Engineer: The target is an LGFP repeat-containing protein from Streptomyces: MFQHGIVIWHPDAAFAVYGDILDKFWATDAERRWGFPTMDEADAGPAPNGTRGRYQFFEQGLFMWSPQTGTHVVHGAIYQAFNAGGHEGVFGYPVGDEADEPGGKVQKFQNASIHWNPDRGTWTTTN

The starting minibinder is: NMREISAEEMARLHPEDYAKAIALQEKLKKQYPDYDIEQVFFEDERGGEIMYPARFYFDPKEN

Analyst: Every structure and binding outcome here is computed, with nothing measured.

Engineer: The first round combines R46M, F56E and F58Y. How does it fare?

Analyst: It ranks worse than the start, with no reliable placement on the target. Binder Arg46 had a salt bridge to target Glu59, while binder Phe56 and Phe58 covered target Val7. Removing the bridge or putting charge on a hydrophobic patch could each hurt, but the mutations can't be separated.

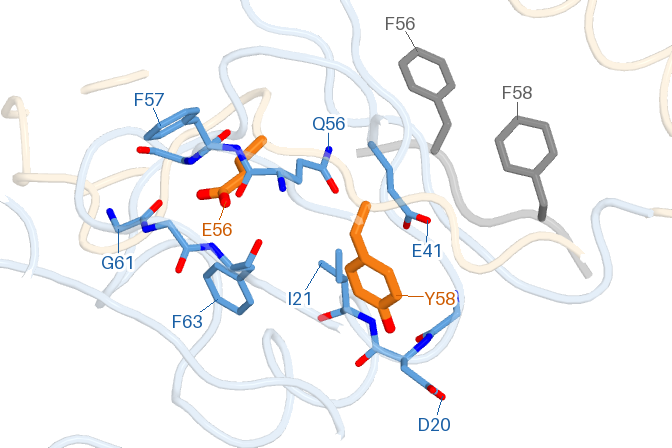
F58Y and F56E overlaid on the earlier pose, with target residues including Ile21, Phe57 and Phe63; old side chains are gray, new ones orange and the target's blue. Only one of the repeated predictions is pictured each time, with dashes for its possible hydrogen bonds; a bond that most other predictions lack is treated as absent in the text.

Engineer: What about L24A, Y52H and P53R?

Analyst: The predicted effect is negative, and the binding mode is uncertain. Binder Leu24 rested on target Trp9, which Tyr52 only grazed, and binder Pro53 met target His10 and Phe36. Shrinking the leucine or crowding in arginine might be responsible.

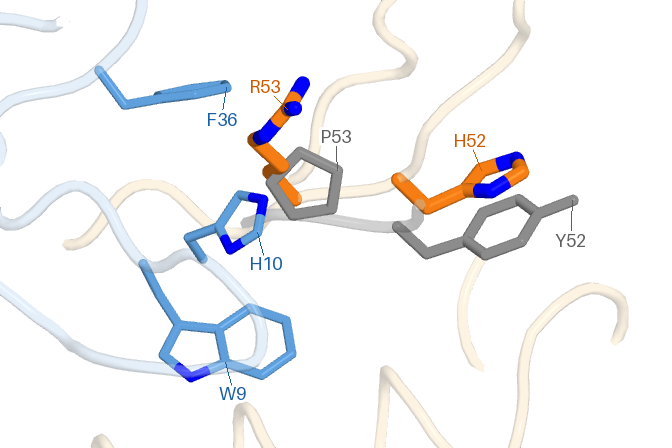
P53R and Y52H with target Trp9, His10 and Phe36.

Engineer: And L24E alone?

Analyst: That ranks lower, again without a dependable pose. Leucine on the binder's second helix gave target Trp9 a nonpolar neighbor, a role that charged glutamate probably fills poorly.

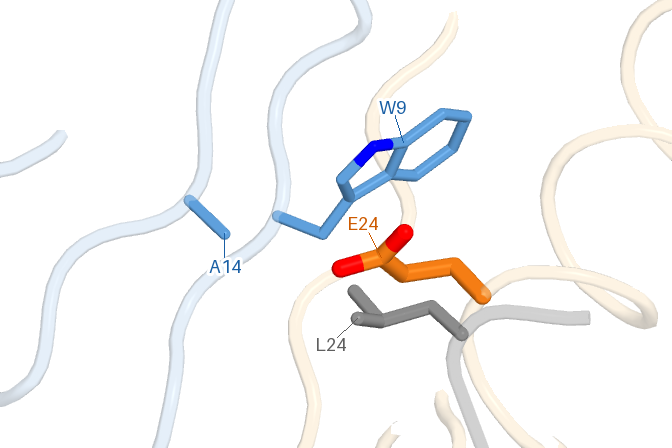
L24E overlaid on the earlier pose, with target Trp9 and Ala14.

Engineer: What does P53S do?

Analyst: It is expected to enhance affinity greatly, and becomes the running best. Serine keeps proline's contacts with target His10 and Phe36. Elsewhere, binder Met2 gains a hydrogen bond from its backbone to target Arg32, and binder Tyr32 reaches target Phe2. Position 53 lies in the binder's third strand, which pairs with a target strand, so removing proline's ring and restoring a backbone NH may let it settle better.

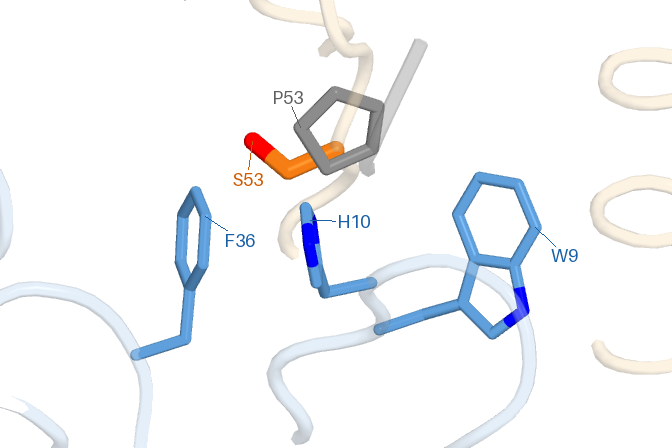
P53S with target Trp9, His10 and Phe36.

Engineer: Keeping Ser53, what happens with F58R?

Analyst: It ranks far worse, and its position on the target is unresolved. Binder Phe58, further along that strand, lay against target Phe2, Ile6 and Val7. Those hydrophobic residues probably have little to offer a positive charge.

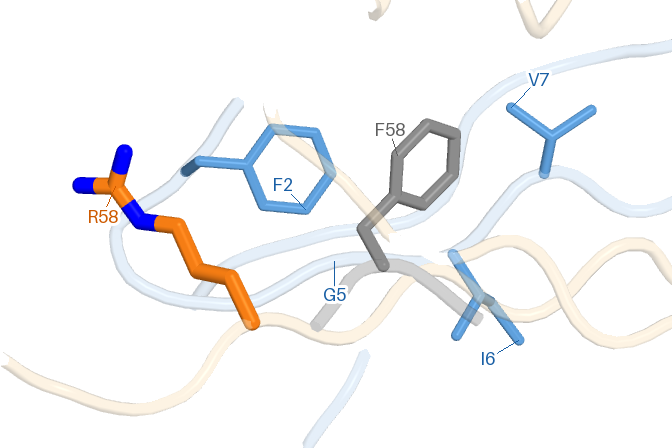
F58R overlaid on the earlier pose, with target Phe2, Gly5, Ile6 and Val7.

Engineer: How do Y52N, Y57H and F58M do together?

Analyst: They are predicted to diminish binding sharply. Binder position 52 loses its backbone hydrogen bond to target His10, although His57 keeps tyrosine's contacts with target Ile6 and Trp26. Binder Met58 pairs its backbone with target Gly5 but leaves Phe2 and Val7, and binder Tyr32 also leaves target Phe2. The thinner hydrophobic coverage may matter, though no one mutation can be blamed.

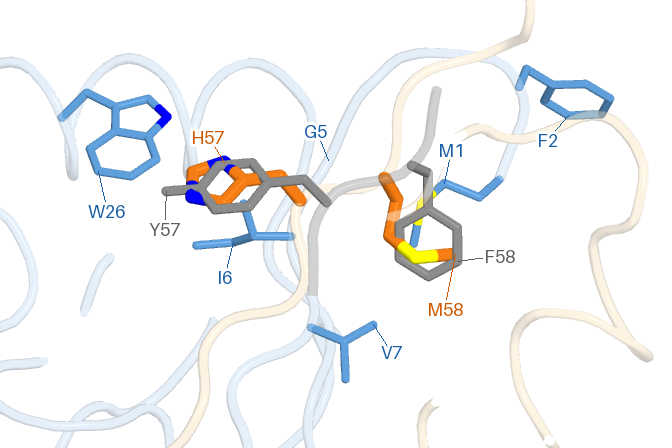
F58M and Y57H with target Phe2, Ile6, Val7 and Trp26.

Engineer: What about D44G?

Analyst: The predicted effect is strongly negative, with no trustworthy pose. Binder Asp44 only brushed target Phe36, so lost contact hardly explains it. Glycine's flexibility may destabilize the binder's second strand.

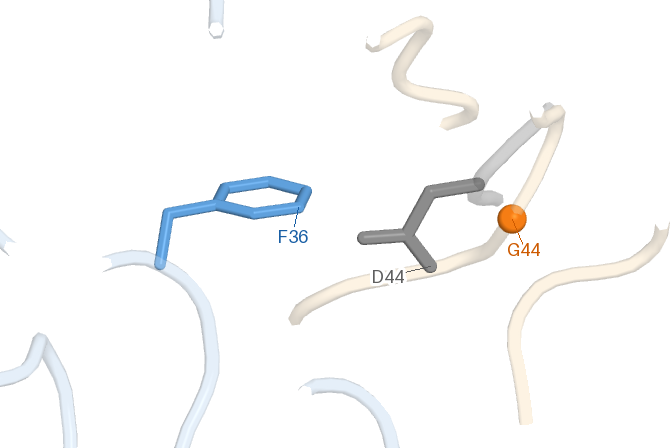
D44G overlaid on the earlier pose, with target Phe36.

Engineer: And E16G, M51F and F58L?

Analyst: That combination ranks far lower. Binder position 16 has no lasting target contact either way, though glycine can weaken its helix. Binder Phe51 loses methionine's contact with target His10, and binder Leu58 bonds to the backbone of target Gly5 but abandons Phe2, Ile6 and Val7. The Met2 and Tyr32 contacts that arrived with Ser53 also vanish. Any of these could contribute.

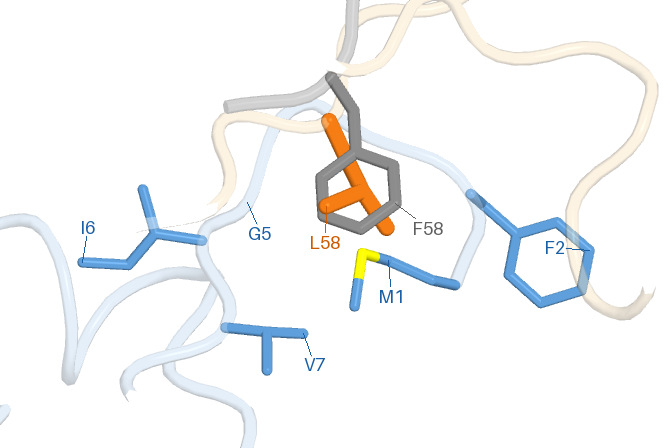
F58L with target Phe2, Gly5, Ile6 and Val7.

Engineer: How does Y32N compare?

Analyst: It is expected to reduce affinity. Tyrosine reached from a binder loop to target Phe2, whereas the shorter, polar asparagine makes no persistent contact. That suggests the aromatic contact is useful.

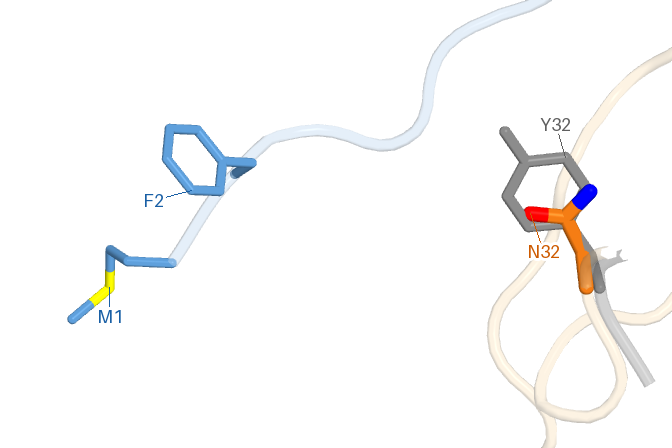
Y32N with target Met1 and Phe2.

Engineer: What does F58E give?

Analyst: A far lower ranking, and no credible docking arrangement. Glutamate replaces the ring that covered target Phe2, Ile6 and Val7. Taken with arginine, it suggests this patch suits neither charge.

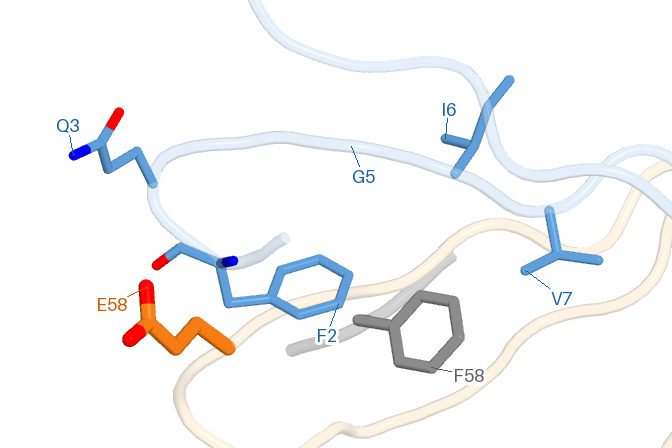
F58E overlaid on the earlier pose, with target Phe2, Ile6 and Val7.

Engineer: And F56L?

Analyst: It is predicted to diminish binding greatly, leaving the pose in doubt. Binder Phe56 paired its backbone with target Val7 and nestled against Val7 and Trp9. Leucine is also hydrophobic, so the ring's size and flat shape probably matter.

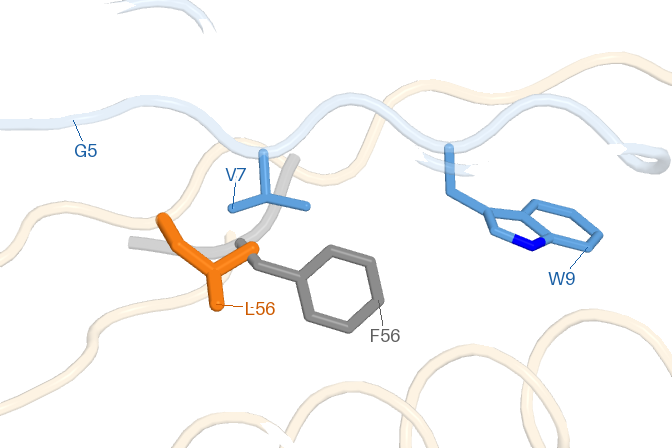
F56L with target Gly5, Val7 and Trp9.

Engineer: How about F58I?

Analyst: It ranks far worse. Isoleucine retains target Val7 and adds a backbone hydrogen bond with Gly5, but loses Phe2 and Ile6. Binder Ala54 also picks up target Trp9. These gains apparently can't replace phenylalanine's broad coverage.

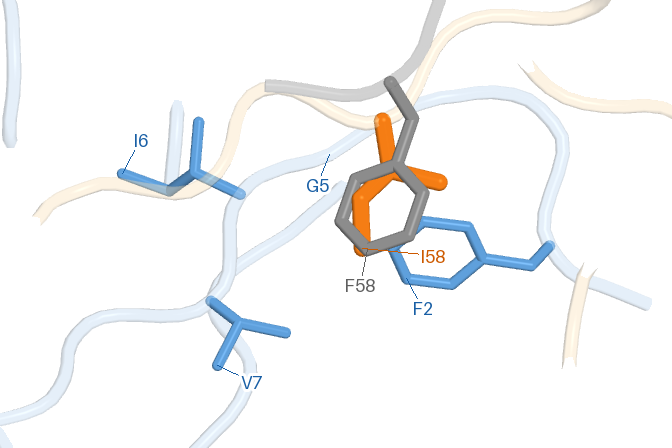
F58I with target Phe2, Gly5, Ile6 and Val7.

Engineer: What is the effect of Y52F?

Analyst: The predicted effect is negative. Binder Tyr52 had a backbone hydrogen bond to target His10, while phenylalanine only skims Trp9, His10 and Pro11. The missing hydroxyl didn't make that bond, so its influence may be indirect, perhaps through positioning the strand.

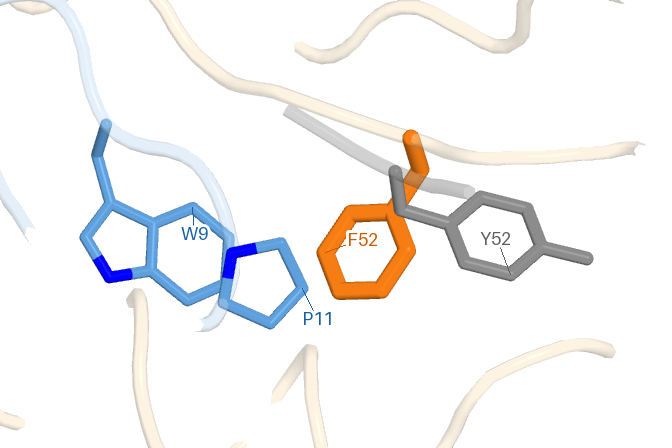
Y52F with target Trp9 and Pro11.

Engineer: What happens with D44N?

Analyst: It ranks far better, and joins Ser53 in the running best. Asparagine grazes target Phe36 just as aspartate did, and binder Met2 now also leans on target Arg32. The contacts explain little of so large a gain. Removing negative charge near the acidic target might help, while keeping a side chain that glycine lacked.

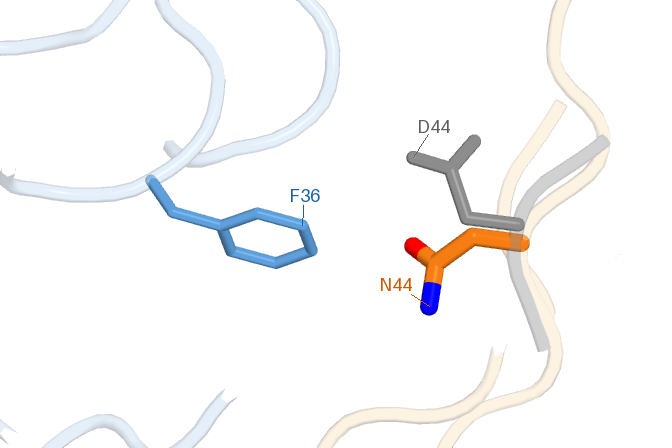
D44N with target Phe36.

Engineer: With Ser53 and Asn44 in place, what about R55W?

Analyst: It is expected to reduce affinity greatly. Binder Arg55 lay against target Ile6 and Trp26 and formed a salt bridge with Glu31. Tryptophan still touches those and adds target Ile8, Phe25 and Phe36, but can't form the bridge. Binder Met2 also loses target Arg32, and binder Ser53 loses target His10. The extra bulk seems a poor trade for the charge pair.

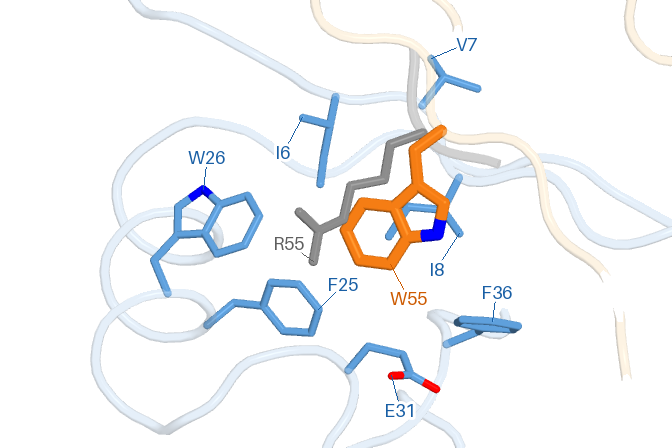
R55W with target Ile6, Ile8, Phe25, Trp26, Glu31 and Phe36.

Engineer: How do K20E, Y32F and E45D fare?

Analyst: They rank about level, so the running best stands. Binder Lys20 touched target Trp9 and formed a salt bridge with Asp12. Glutamate instead hydrogen bonds to Trp9 and the Asp12 backbone, at the price of placing like charges close together. Binder Phe32 preserves the contact with target Phe2, and binder position 45 stays off the interface. Gains and losses may cancel.

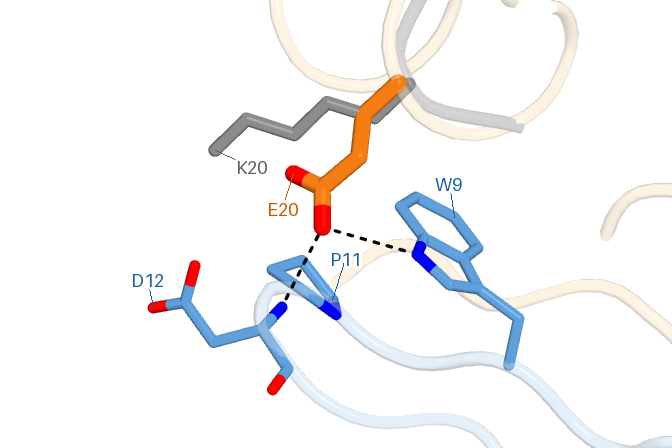
K20E with target Trp9, Pro11 and Asp12.

Engineer: And K20E by itself?

Analyst: The predicted effect is neutral, so it isn't kept. Glutamate still rests on target Trp9, but the salt bridge to Asp12 becomes a like-charge encounter. Binder Met10 and Phe56 gain contact with target Trp9, and binder Met51 with target His10, perhaps compensating.

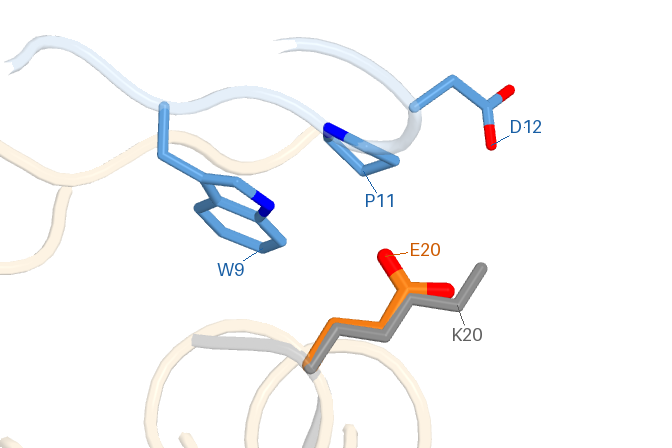
K20E with target Trp9, Pro11 and Asp12.

Engineer: What about H14R, K20E and Q39M?

Analyst: They are predicted to boost binding, and all enter the running best. Binder Glu20 hydrogen bonds to target Trp9 and touches Pro11, with neither a bridge nor a close like-charge approach to Asp12. Binder Met10, Asp17 and Asn44 gain contacts with target Trp9, Pro11 and Phe36, respectively, while binder Ser53 loses target His10. Neither Arg14, in a binder loop, nor Met39, in its second strand, steadily touches the target. Since K20E alone was neutral, one or both may help indirectly, but the credit can't be assigned.

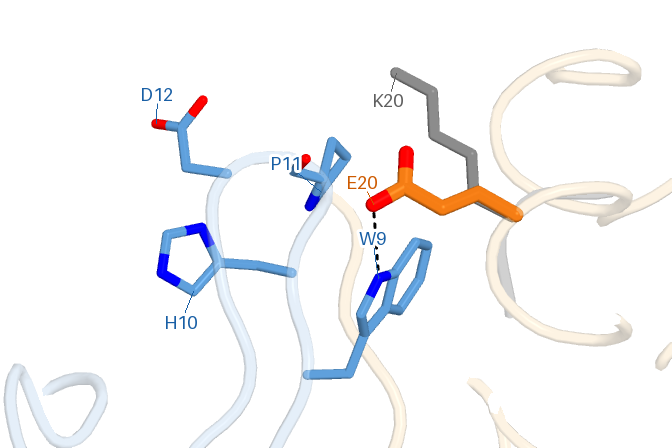
K20E with target Trp9, His10, Pro11 and Asp12.

Engineer: Which design is best overall?

Analyst: The one carrying H14R, K20E, Q39M, D44N and P53S. It ranks far above the start, with a confidently predicted interface: NMREISAEEMARLRPEDYAEAIALQEKLKKQYPDYDIEMVFFENERGGEIMYSARFYFDPKEN

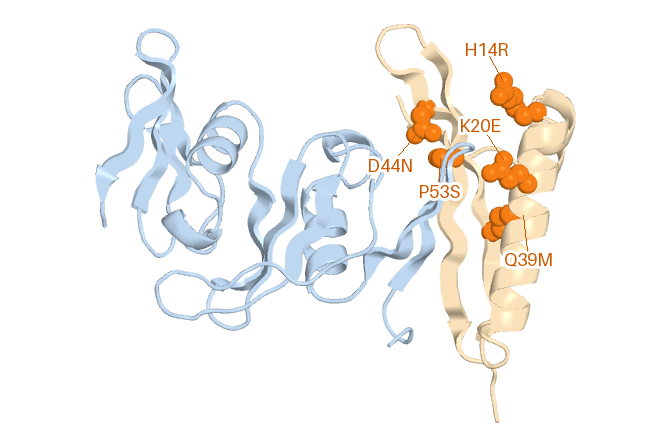
The final complex, with the target pale blue, the binder pale orange and side chains that differ from the start as orange spheres.

Engineer: What does this target want from a binder?

Analyst: The predictions favor a strand paired with the target's own, with binder Ala54 and Phe56 making backbone hydrogen bonds to target Trp9 and Val7. Along that strand they favor tyrosine at 52, serine over proline at 53, arginine at 55 for target Glu31, and phenylalanine at both 56 and 58 to cover target Phe2, Ile6, Val7 and Trp9.

Around it, they favor nonpolar leucine at binder position 24 against target Trp9, an aromatic ring at 32 against target Phe2, and neutral asparagine at 44 beside target Phe36. Binder Met2 meets target Glu31 and Arg32, and binder Arg46 bridges to target Glu59, though neither was varied alone. Position 20 tolerates either charge.

The predictions disfavor charge at binder positions 24 and 58, aliphatic replacements for the strand's phenylalanines, glycine at 44, and trading the Arg55 salt bridge for bulk, even when that touches more of the target.